# Substitutions in a minibinder against a DUF222 domain-containing protein

The target was a DUF222 domain-containing protein from Mycobacteriales.

Target sequence: MTGIREALHDRYSQELSTMDRAGYEEMLDQRTAELELQVEQAASAMERTLSSQWLQEHPGQAIGYMEKLGLLQTARQSATEQVLAQLWEGASTSTDEEPAQPRTWTERWDSEEATAPTQEIEDLVTTLWPEEATETRFRVLAGDLLQARDEDGEQLPAGPSDPLATTLRELVEARVAAIAEAVDEK

Starting minibinder: SSPSERKAARLREQVIGIAPHLSTAGLEEAVRVLREMKEEYRDDPIIADTAEYLIQFLIVRLVRRR

A model of the two together, with the target as the first chain:
Amino acid sequence: MTGIREALHDRYSQELSTMDRAGYEEMLDQRTAELELQVEQAASAMERTLSSQWLQEHPGQAIGYMEKLGLLQTARQSATEQVLAQLWEGASTSTDEEPAQPRTWTERWDSEEATAPTQEIEDLVTTLWPEEATETRFRVLAGDLLQARDEDGEQLPAGPSDPLATTLRELVEARVAAIAEAVDEK
Amino acid sequence: SSPSERKAARLREQVIGIAPHLSTAGLEEAVRVLREMKEEYRDDPIIADTAEYLIQFLIVRLVRRR
């Protein structure tokens, strides 16, 4: 799904290209925040509507946690499509853009582009680092790192004694510490 | 597999699948739901541990957006 900022860029890049780069980026940031607020408000209303419909279909039952997560996704998706559809009203069709260069695993594993690990990768994490994987954040980040390497066809550690396992463990531990500092956990 | 293991697998599949499609506010709300679930299932380590994994999964992704 295209993000709100990306959609705004697609809509306005030709019409506003006479602005300087910094002014254009600031306008995109401001309008993105405005649309995200609209999406949040619409999603809240949609979630209430979907919850009411669910309760009508399931009399006497409480909405379970899995159902709540599903309604959250549906409400957000519908609200986003609604808001973005208004953006394109009356707009001219733009030409295709060249795709951005893909990030390598070293940049991707700790980015929004990171892919969740497969079960095989998760099992490898616990095999390579059984003590460190008792820390849940380590387990999550290690899985993201090994998944990104595997996607690029890079070698994975053969076992816990592989020097590559030590190198990658240290990368993950550094990131665990950085995230703990960022979320103000001591 | 046990009923707890099947529930945990479904929860995992659902949360991992929806996370790329949620805004920052949506991710924060999903964390709140998972924290409630972890507390309610505190006596079921399979479900509680899965909920904790998914909470950390979402927190990592929230930080990446900052």
């Amino acid at each position: 799904m295209t993000g709100i900022r990306e959609a705004l860029h697609d809509r306005y890049s030709q019409e506003l290209s006479t602005m300087d780069r910094a002014g254009y980026e600031e306008m995109l940031d401001q309008r993105t925040a405005e649309l995200e607020l609209q999406v949040e408000q619409a999603a809240s209303a949609m979630e209430r509507t979907l919850s009411s419909q669910w309760l009508q279909e399931h009399p006497g039952q409480a909405i379970g946690y899995m159902e709540k997560l599903g309604l959250l996704q549906t409400a957000r998706q519908s609200a986003t499509e609604q808001v973005l559809a208004q953006l394109w009203e009356g707009a001219s069709t733009s030409t295709d853009e060249e795709p951005a260069q893909p990030r390598t695993w070293t940049e991707r594993w700790d980015s929004e582009e990171a892919t969740a690990p497969t079960q095989e990768i998760e099992d490898l994490v616990t095999t390579l680092w059984p003590e460190e994987a008792t820390e849940t954040r380590f387990r999550v980040l290690a899985g993201d790192l090994l998944q990104a390497r595997d996607e690029d066809g890079e070698q994975l550690p053969a076992g816990p004694s592989d020097p590559l396992a030590t190198t990658l463990r240290e990368l993950v531990e550094a990131r665990v510490a950085a995230i703990a500092e960022a979320v103000d956990e001591k | 597999s046990s009923p707890s293991e099947r529930k945990a697998a479904r929860l995992r599949e659902q949360v991992i699948g929806i996370a790329p499609h949620l805004s920052t506010a949506g991710l924060e709300e999903a964390v709140r739901v998972l924290r409630e679930m972890k507390e309610e299932y505190r006596d079921d380590p399979i479900i509680a541990d899965t909920a904790e994994y998914l909470i950390q999964f979402l927190i990592v992704r929230l930080v990446r957006r900052r």

All structures here were modeled, so every effect on binding is a prediction rather than a measurement.

## Y53D

The first mutant put aspartate in place of Y53, on the binder's third helix, where the tyrosine lay against target T136 and V140. It was predicted to bind much more weakly than the starting design, which remained the running best. The mutant could not be placed on the target with confidence, so there were no new contacts to inspect. Most likely, a short, charged side chain was a poor replacement for a ring covering a partly nonpolar surface.

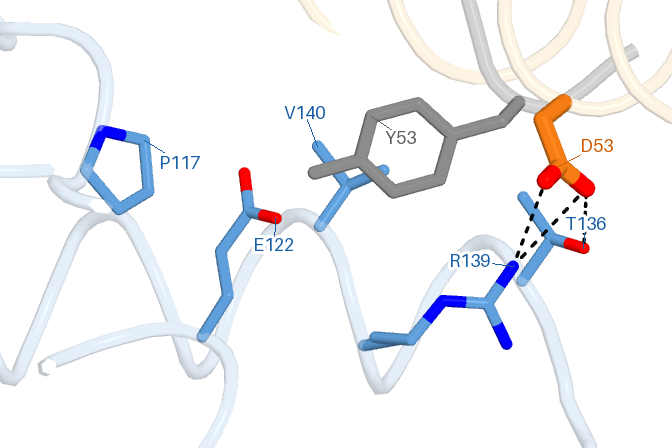
Y53D, with the old side chain in gray, the new one in orange, and target P117, E122, T136, R139 and V140 in blue. These views use one predicted model apiece and draw its polar contacts as dashes; the text goes by what most predictions agree on, which may be fewer bonds.

## E52K

One residue earlier, binder E52 also rested on target T136, and changing it to lysine reversed its charge. Predicted binding weakened, and the substitution was dropped. K52 still touched T136, so the contacts did not explain the loss. One possibility is that a positive charge was less welcome near target R137 and R139.

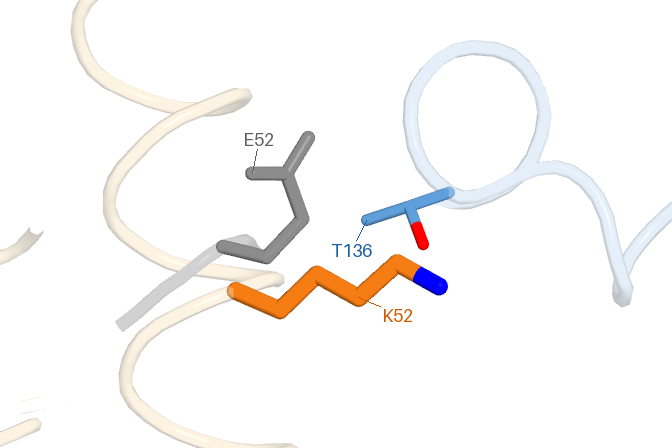
E52K beside target T136.

## R65Q

At the end of the third helix, binder R65, which leaned on target E112, became glutamine. This mutant was predicted to bind more weakly and was set aside. Q65 kept the E112 contact, while elsewhere binder A25 met target E40 and binder S23 stopped packing against target R76. Removing a positive charge beside an acidic target loop was plausibly the main cost.

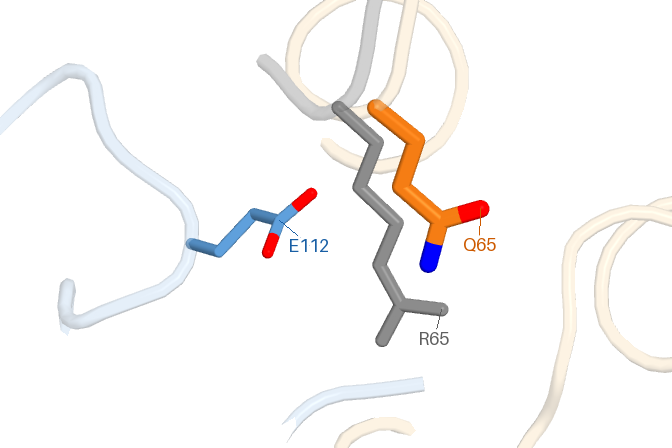
R65Q next to target E112.

## Q14K

Lysine replaced Q14 in the binder's first helix, a residue that touched target M66 and hydrogen-bonded to its backbone. The mutant was predicted to bind about as tightly as the running best, which stayed in place. K14 lacked the hydrogen bond but lay along both M66 and L69 of the target. Extra packing by its long aliphatic stem may have offset the lost bond.

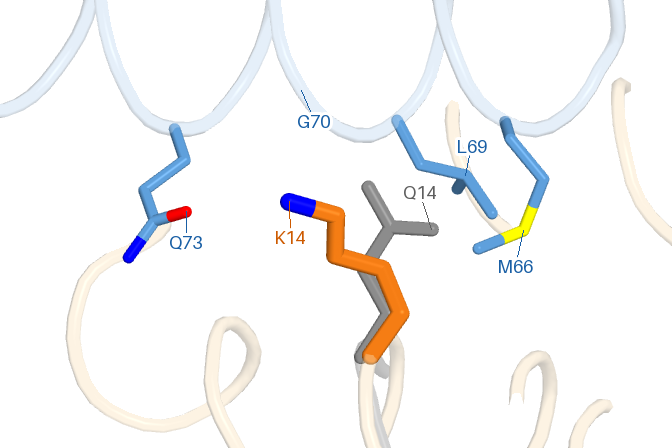
Q14K with target M66, L69, G70 and Q73.

## R61E

Binder R61, on the third helix, formed a salt bridge with target D144. With glutamate there, the design was predicted to bind much more weakly, so arginine stayed. E61 only grazed target E112, E113 and A114. Its neighbors suffered too: binder F57, V60 and R64 lost their packing against target A116, V140 and D110, respectively. R64 gained a hydrogen bond to the backbone of target S111 but sat near the like charge of target R175. Breaking the salt bridge and placing an acid among acids probably unsettled this whole stretch of helix.

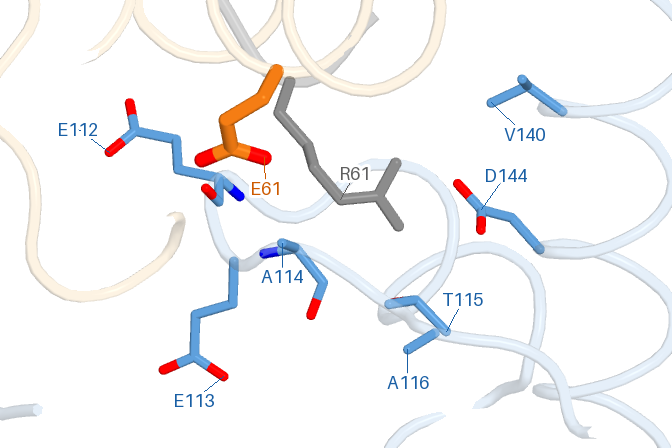
R61E with target residues E112 through A116, V140 and D144.

## E36L

On the binder's second helix, E36 sat against target Y65 and was exchanged for leucine. Predicted binding was essentially unchanged, and the substitution was not kept. Although leucine can suit an aromatic neighbor, L36 scarcely reached Y65. Binder S23, V33 and Y41 lost packing with target R76, L69 and Y65, respectively, while binder E29 picked up target K68. These contacts apparently could be traded at little net cost.

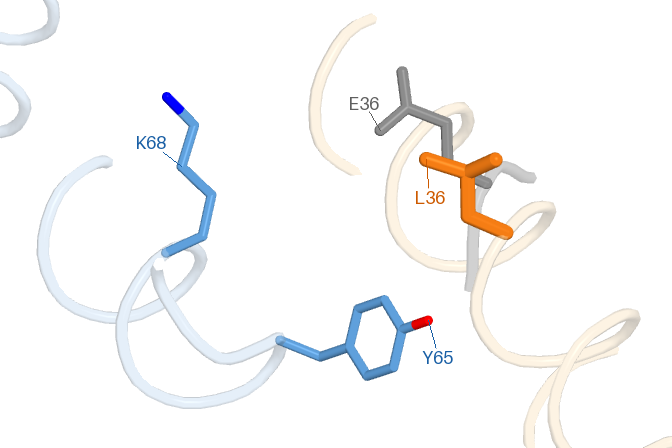
E36L near target Y65 and K68.

## R10E

This substitution reversed the charge of binder R10, a first-helix residue lying against target M66. The mutant was expected to bind about as tightly as the starting design, which was still the running best. E10 touched M66 as the arginine had, suggesting that the contact used the side chain's methylene groups and depended little on the charge at its tip.

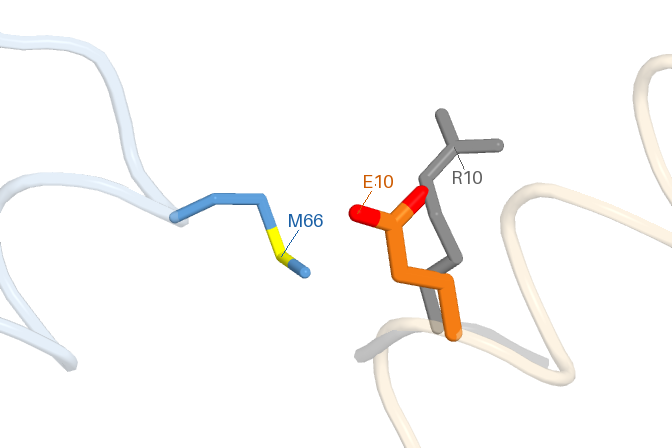
R10E beside target M66.

## G26Q

Binder G26, in the second helix, made only glancing contact with target L72. Giving it a glutamine side chain left predicted binding about where it was, and glycine was retained. Q26 did reach target R76, but that contact may have been worth no more than the cost of ordering a flexible, polar side chain.

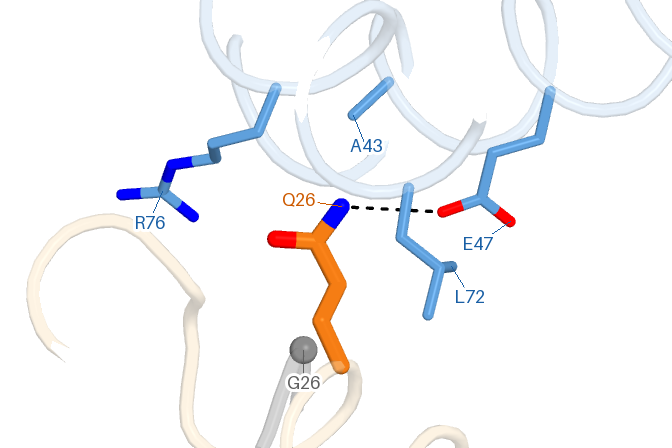
G26Q with target A43, E47, L72 and R76.

## Q14L

Binder Q14, with its packing and backbone hydrogen bond to target M66, was next changed to leucine. The prediction was for neither tighter nor weaker binding, and the running best stood. Like lysine, L14 gave up the hydrogen bond and touched target M66 and L69. Since polar, charged and nonpolar residues fared alike, this position seemed to need little beyond some carbon against M66.

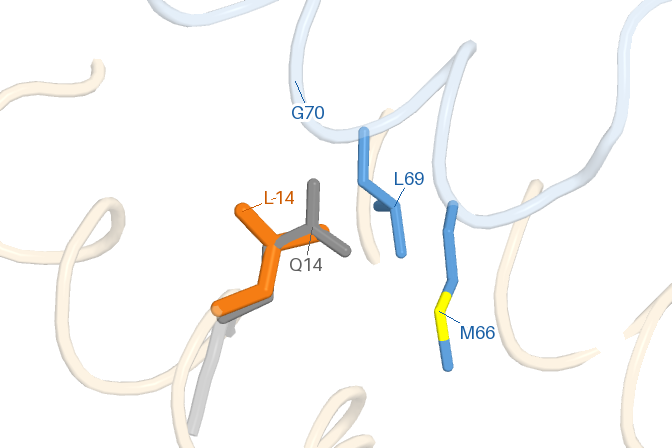
Q14L with target M66, L69 and G70.

## I18A

Further along the first helix, binder I18 nestled against target L69 and Q73. Trimmed to alanine, it gave a design predicted to bind more tightly, and I18A became the running best. A18 retained the Q73 contact and lost the one with L69, so added packing could not account for the gain. Alanine favors a helix more than the β-branched isoleucine does, and its smaller size may also have eased the fit against the target helix.

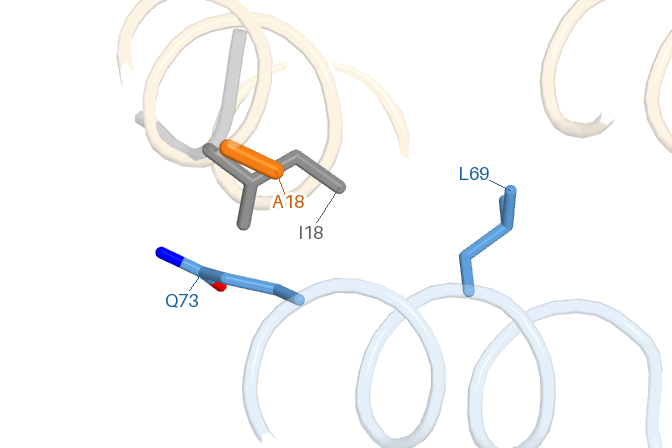
I18A with target L69 and Q73.

## M37E

In the I18A background, glutamate replaced binder M37, a second-helix residue in contact with target Y65. The mutant was predicted to bind more tightly, making I18A/M37E the running best. E37 itself had no lasting contact with the target. Instead the binder shifted, bringing its A18 and L22 onto target L69 and its E29 onto target Y65. The benefit probably came from this reseating, perhaps because a charged residue no longer held that part of the helix against the tyrosine.

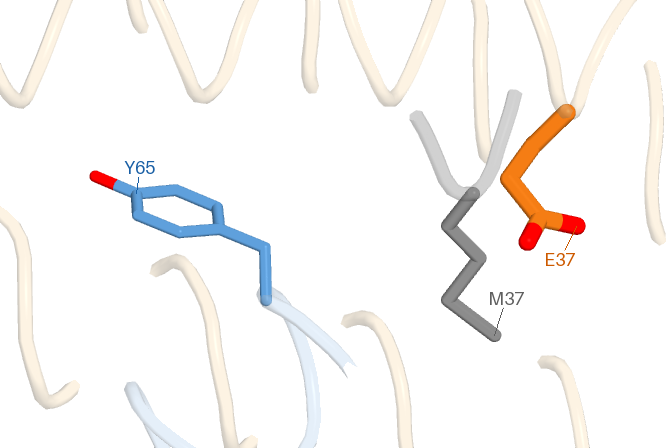
M37E and target Y65.

## A18G

Binder A18, now resting on target L69, was reduced to glycine. Modeled binding hardly changed, and alanine was carried forward. G18 only brushed target L69 and Q73, so the methyl group's contact seemed to contribute little. This fitted the idea that the earlier gain at this position came mostly from shedding the bulk of isoleucine.

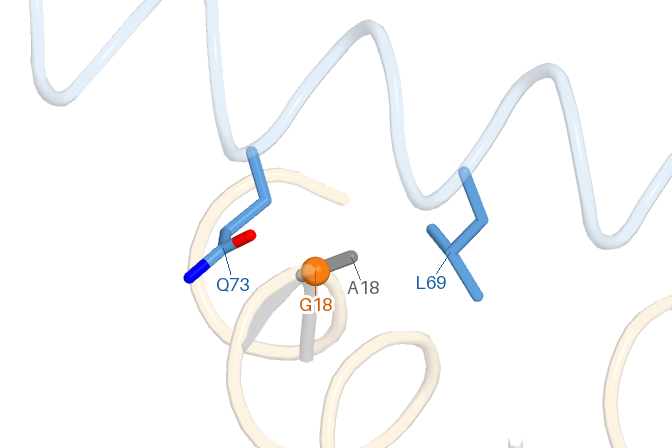
A18G alongside target L69 and Q73.

## R12M

R12, on the binder's first helix, made a salt bridge with target E122 and was swapped for methionine. Weaker binding was predicted, leaving I18A/M37E as the running best. M12 made only marginal contact with E122, which took a hydrogen bond from binder Y53 instead. Methionine offered a long side chain without the charge, and the new bond apparently could not make up for the lost ion pair.

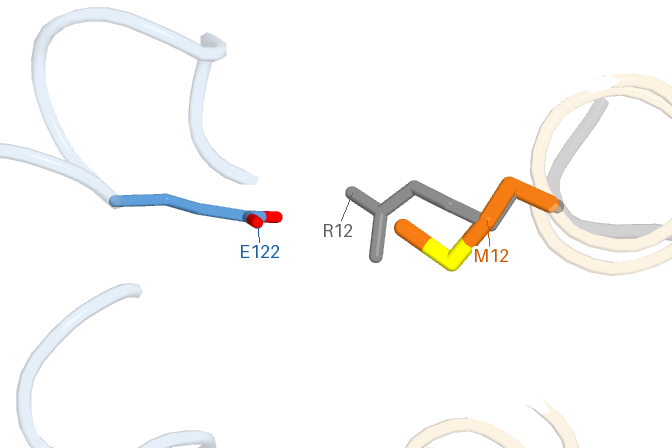
R12M near target E122, with the old binder superimposed on the new pose.

## R64N

Asparagine replaced binder R64, near the end of the third helix. The arginine had formed salt bridges with target D110 and D144, hydrogen-bonded to the backbone of target W109, and pressed against D110 and S111. The mutant was predicted to bind more tightly, and I18A/M37E/R64N became the running best.

N64 stayed against D110 and S111 and made hydrogen bonds to the S111 backbone and to target R175. Binder V63 gained contact with target A182, while binder R65 lost a salt bridge to target E112. A compact amide can both donate and accept hydrogen bonds, which likely suited a site lined by an arginine as well as acids, enough to outweigh the lost salt bridges.

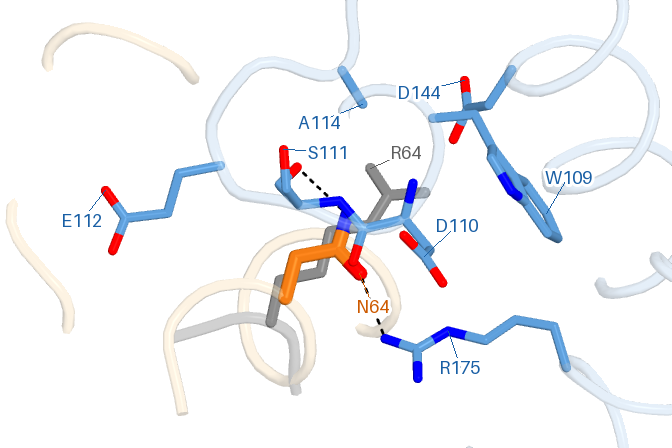
R64N among target W109, D110, S111, E112, A114, D144 and R175.

## L22F

Binder L22, in the loop between the first two helices, lay against target L69 and was enlarged to phenylalanine. This design was predicted to bind about as tightly as the running best and was not adopted. F22 found no stable partner on the target. The binder shifted, and its L11, A18 and H21 came away from target M66, L69 and R76, respectively. The contacts did not explain why this cost so little, though this side of the interface may tolerate more than one seating.

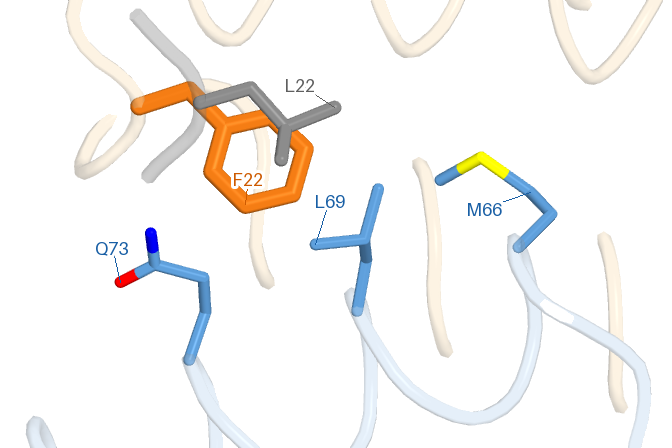
L22F with target M66, L69 and Q73.

## A18G revisited

Glycine was again substituted for binder A18, which still touched target L69, this time with N64 present. Predicted binding stayed about level, and alanine remained. As before, G18 merely skimmed target L69 and Q73, suggesting that the methyl group was dispensable in either background.

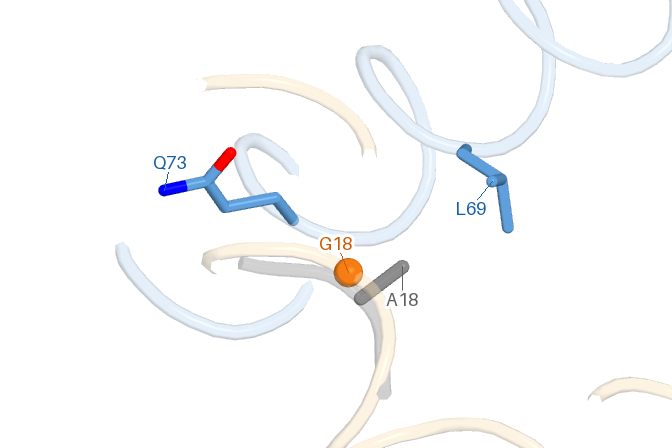
A18G shown with target L69 and Q73.

## The resulting design

The overall best was I18A/M37E/R64N. It had a confidently modeled interface and was predicted to bind much more tightly than the starting design.

Final sequence: SSPSERKAARLREQVIGAAPHLSTAGLEEAVRVLREEKEEYRDDPIIADTAEYLIQFLIVRLVNRR

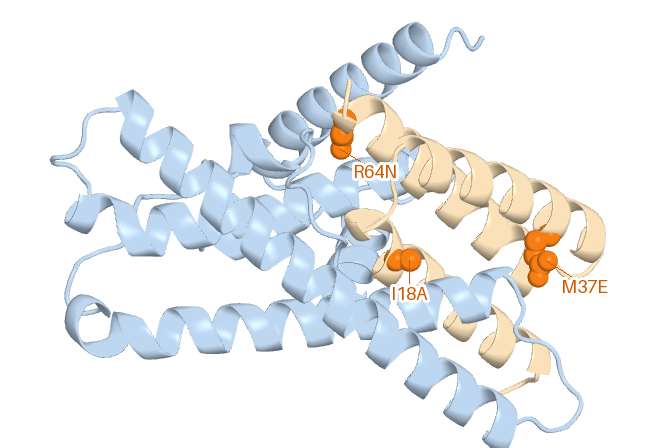
The whole final complex, with the target in pale blue, the binder in pale orange and the side chains of I18A/M37E/R64N as orange spheres.

## What this target wants from a binder

The predictions favored an interface anchored by the binder's third helix, with tyrosine at 53 against target T136 and V140 and arginine at 61 paired with target D144. Around them, binder F57, V60 and V63 covered a nonpolar surface formed by target A116, V140, L141, I179 and A182, and binder Q56 hydrogen-bonded to target R137, although none of these positions was varied. At binder position 64, a small neutral amide bridging target S111 and R175 was preferred to arginine. Elsewhere on the binder, the predictions favored keeping the charges: R12 for target E122, R65 beside target E112, and E52 by target T136.

The target helix bearing Y65, M66 and L69 was more forgiving. Here the predictions favored a small residue at binder position 18 and glutamate over methionine at 37, the latter apparently through a change of pose. The substitutions tried at binder positions 10, 14, 22, 26 and 36 made little difference.

The changes most clearly predicted to weaken binding were acidic residues at binder positions 53 and 61. Lysine at 52 and neutral replacements for the arginines at 12 and 65 were also disfavored.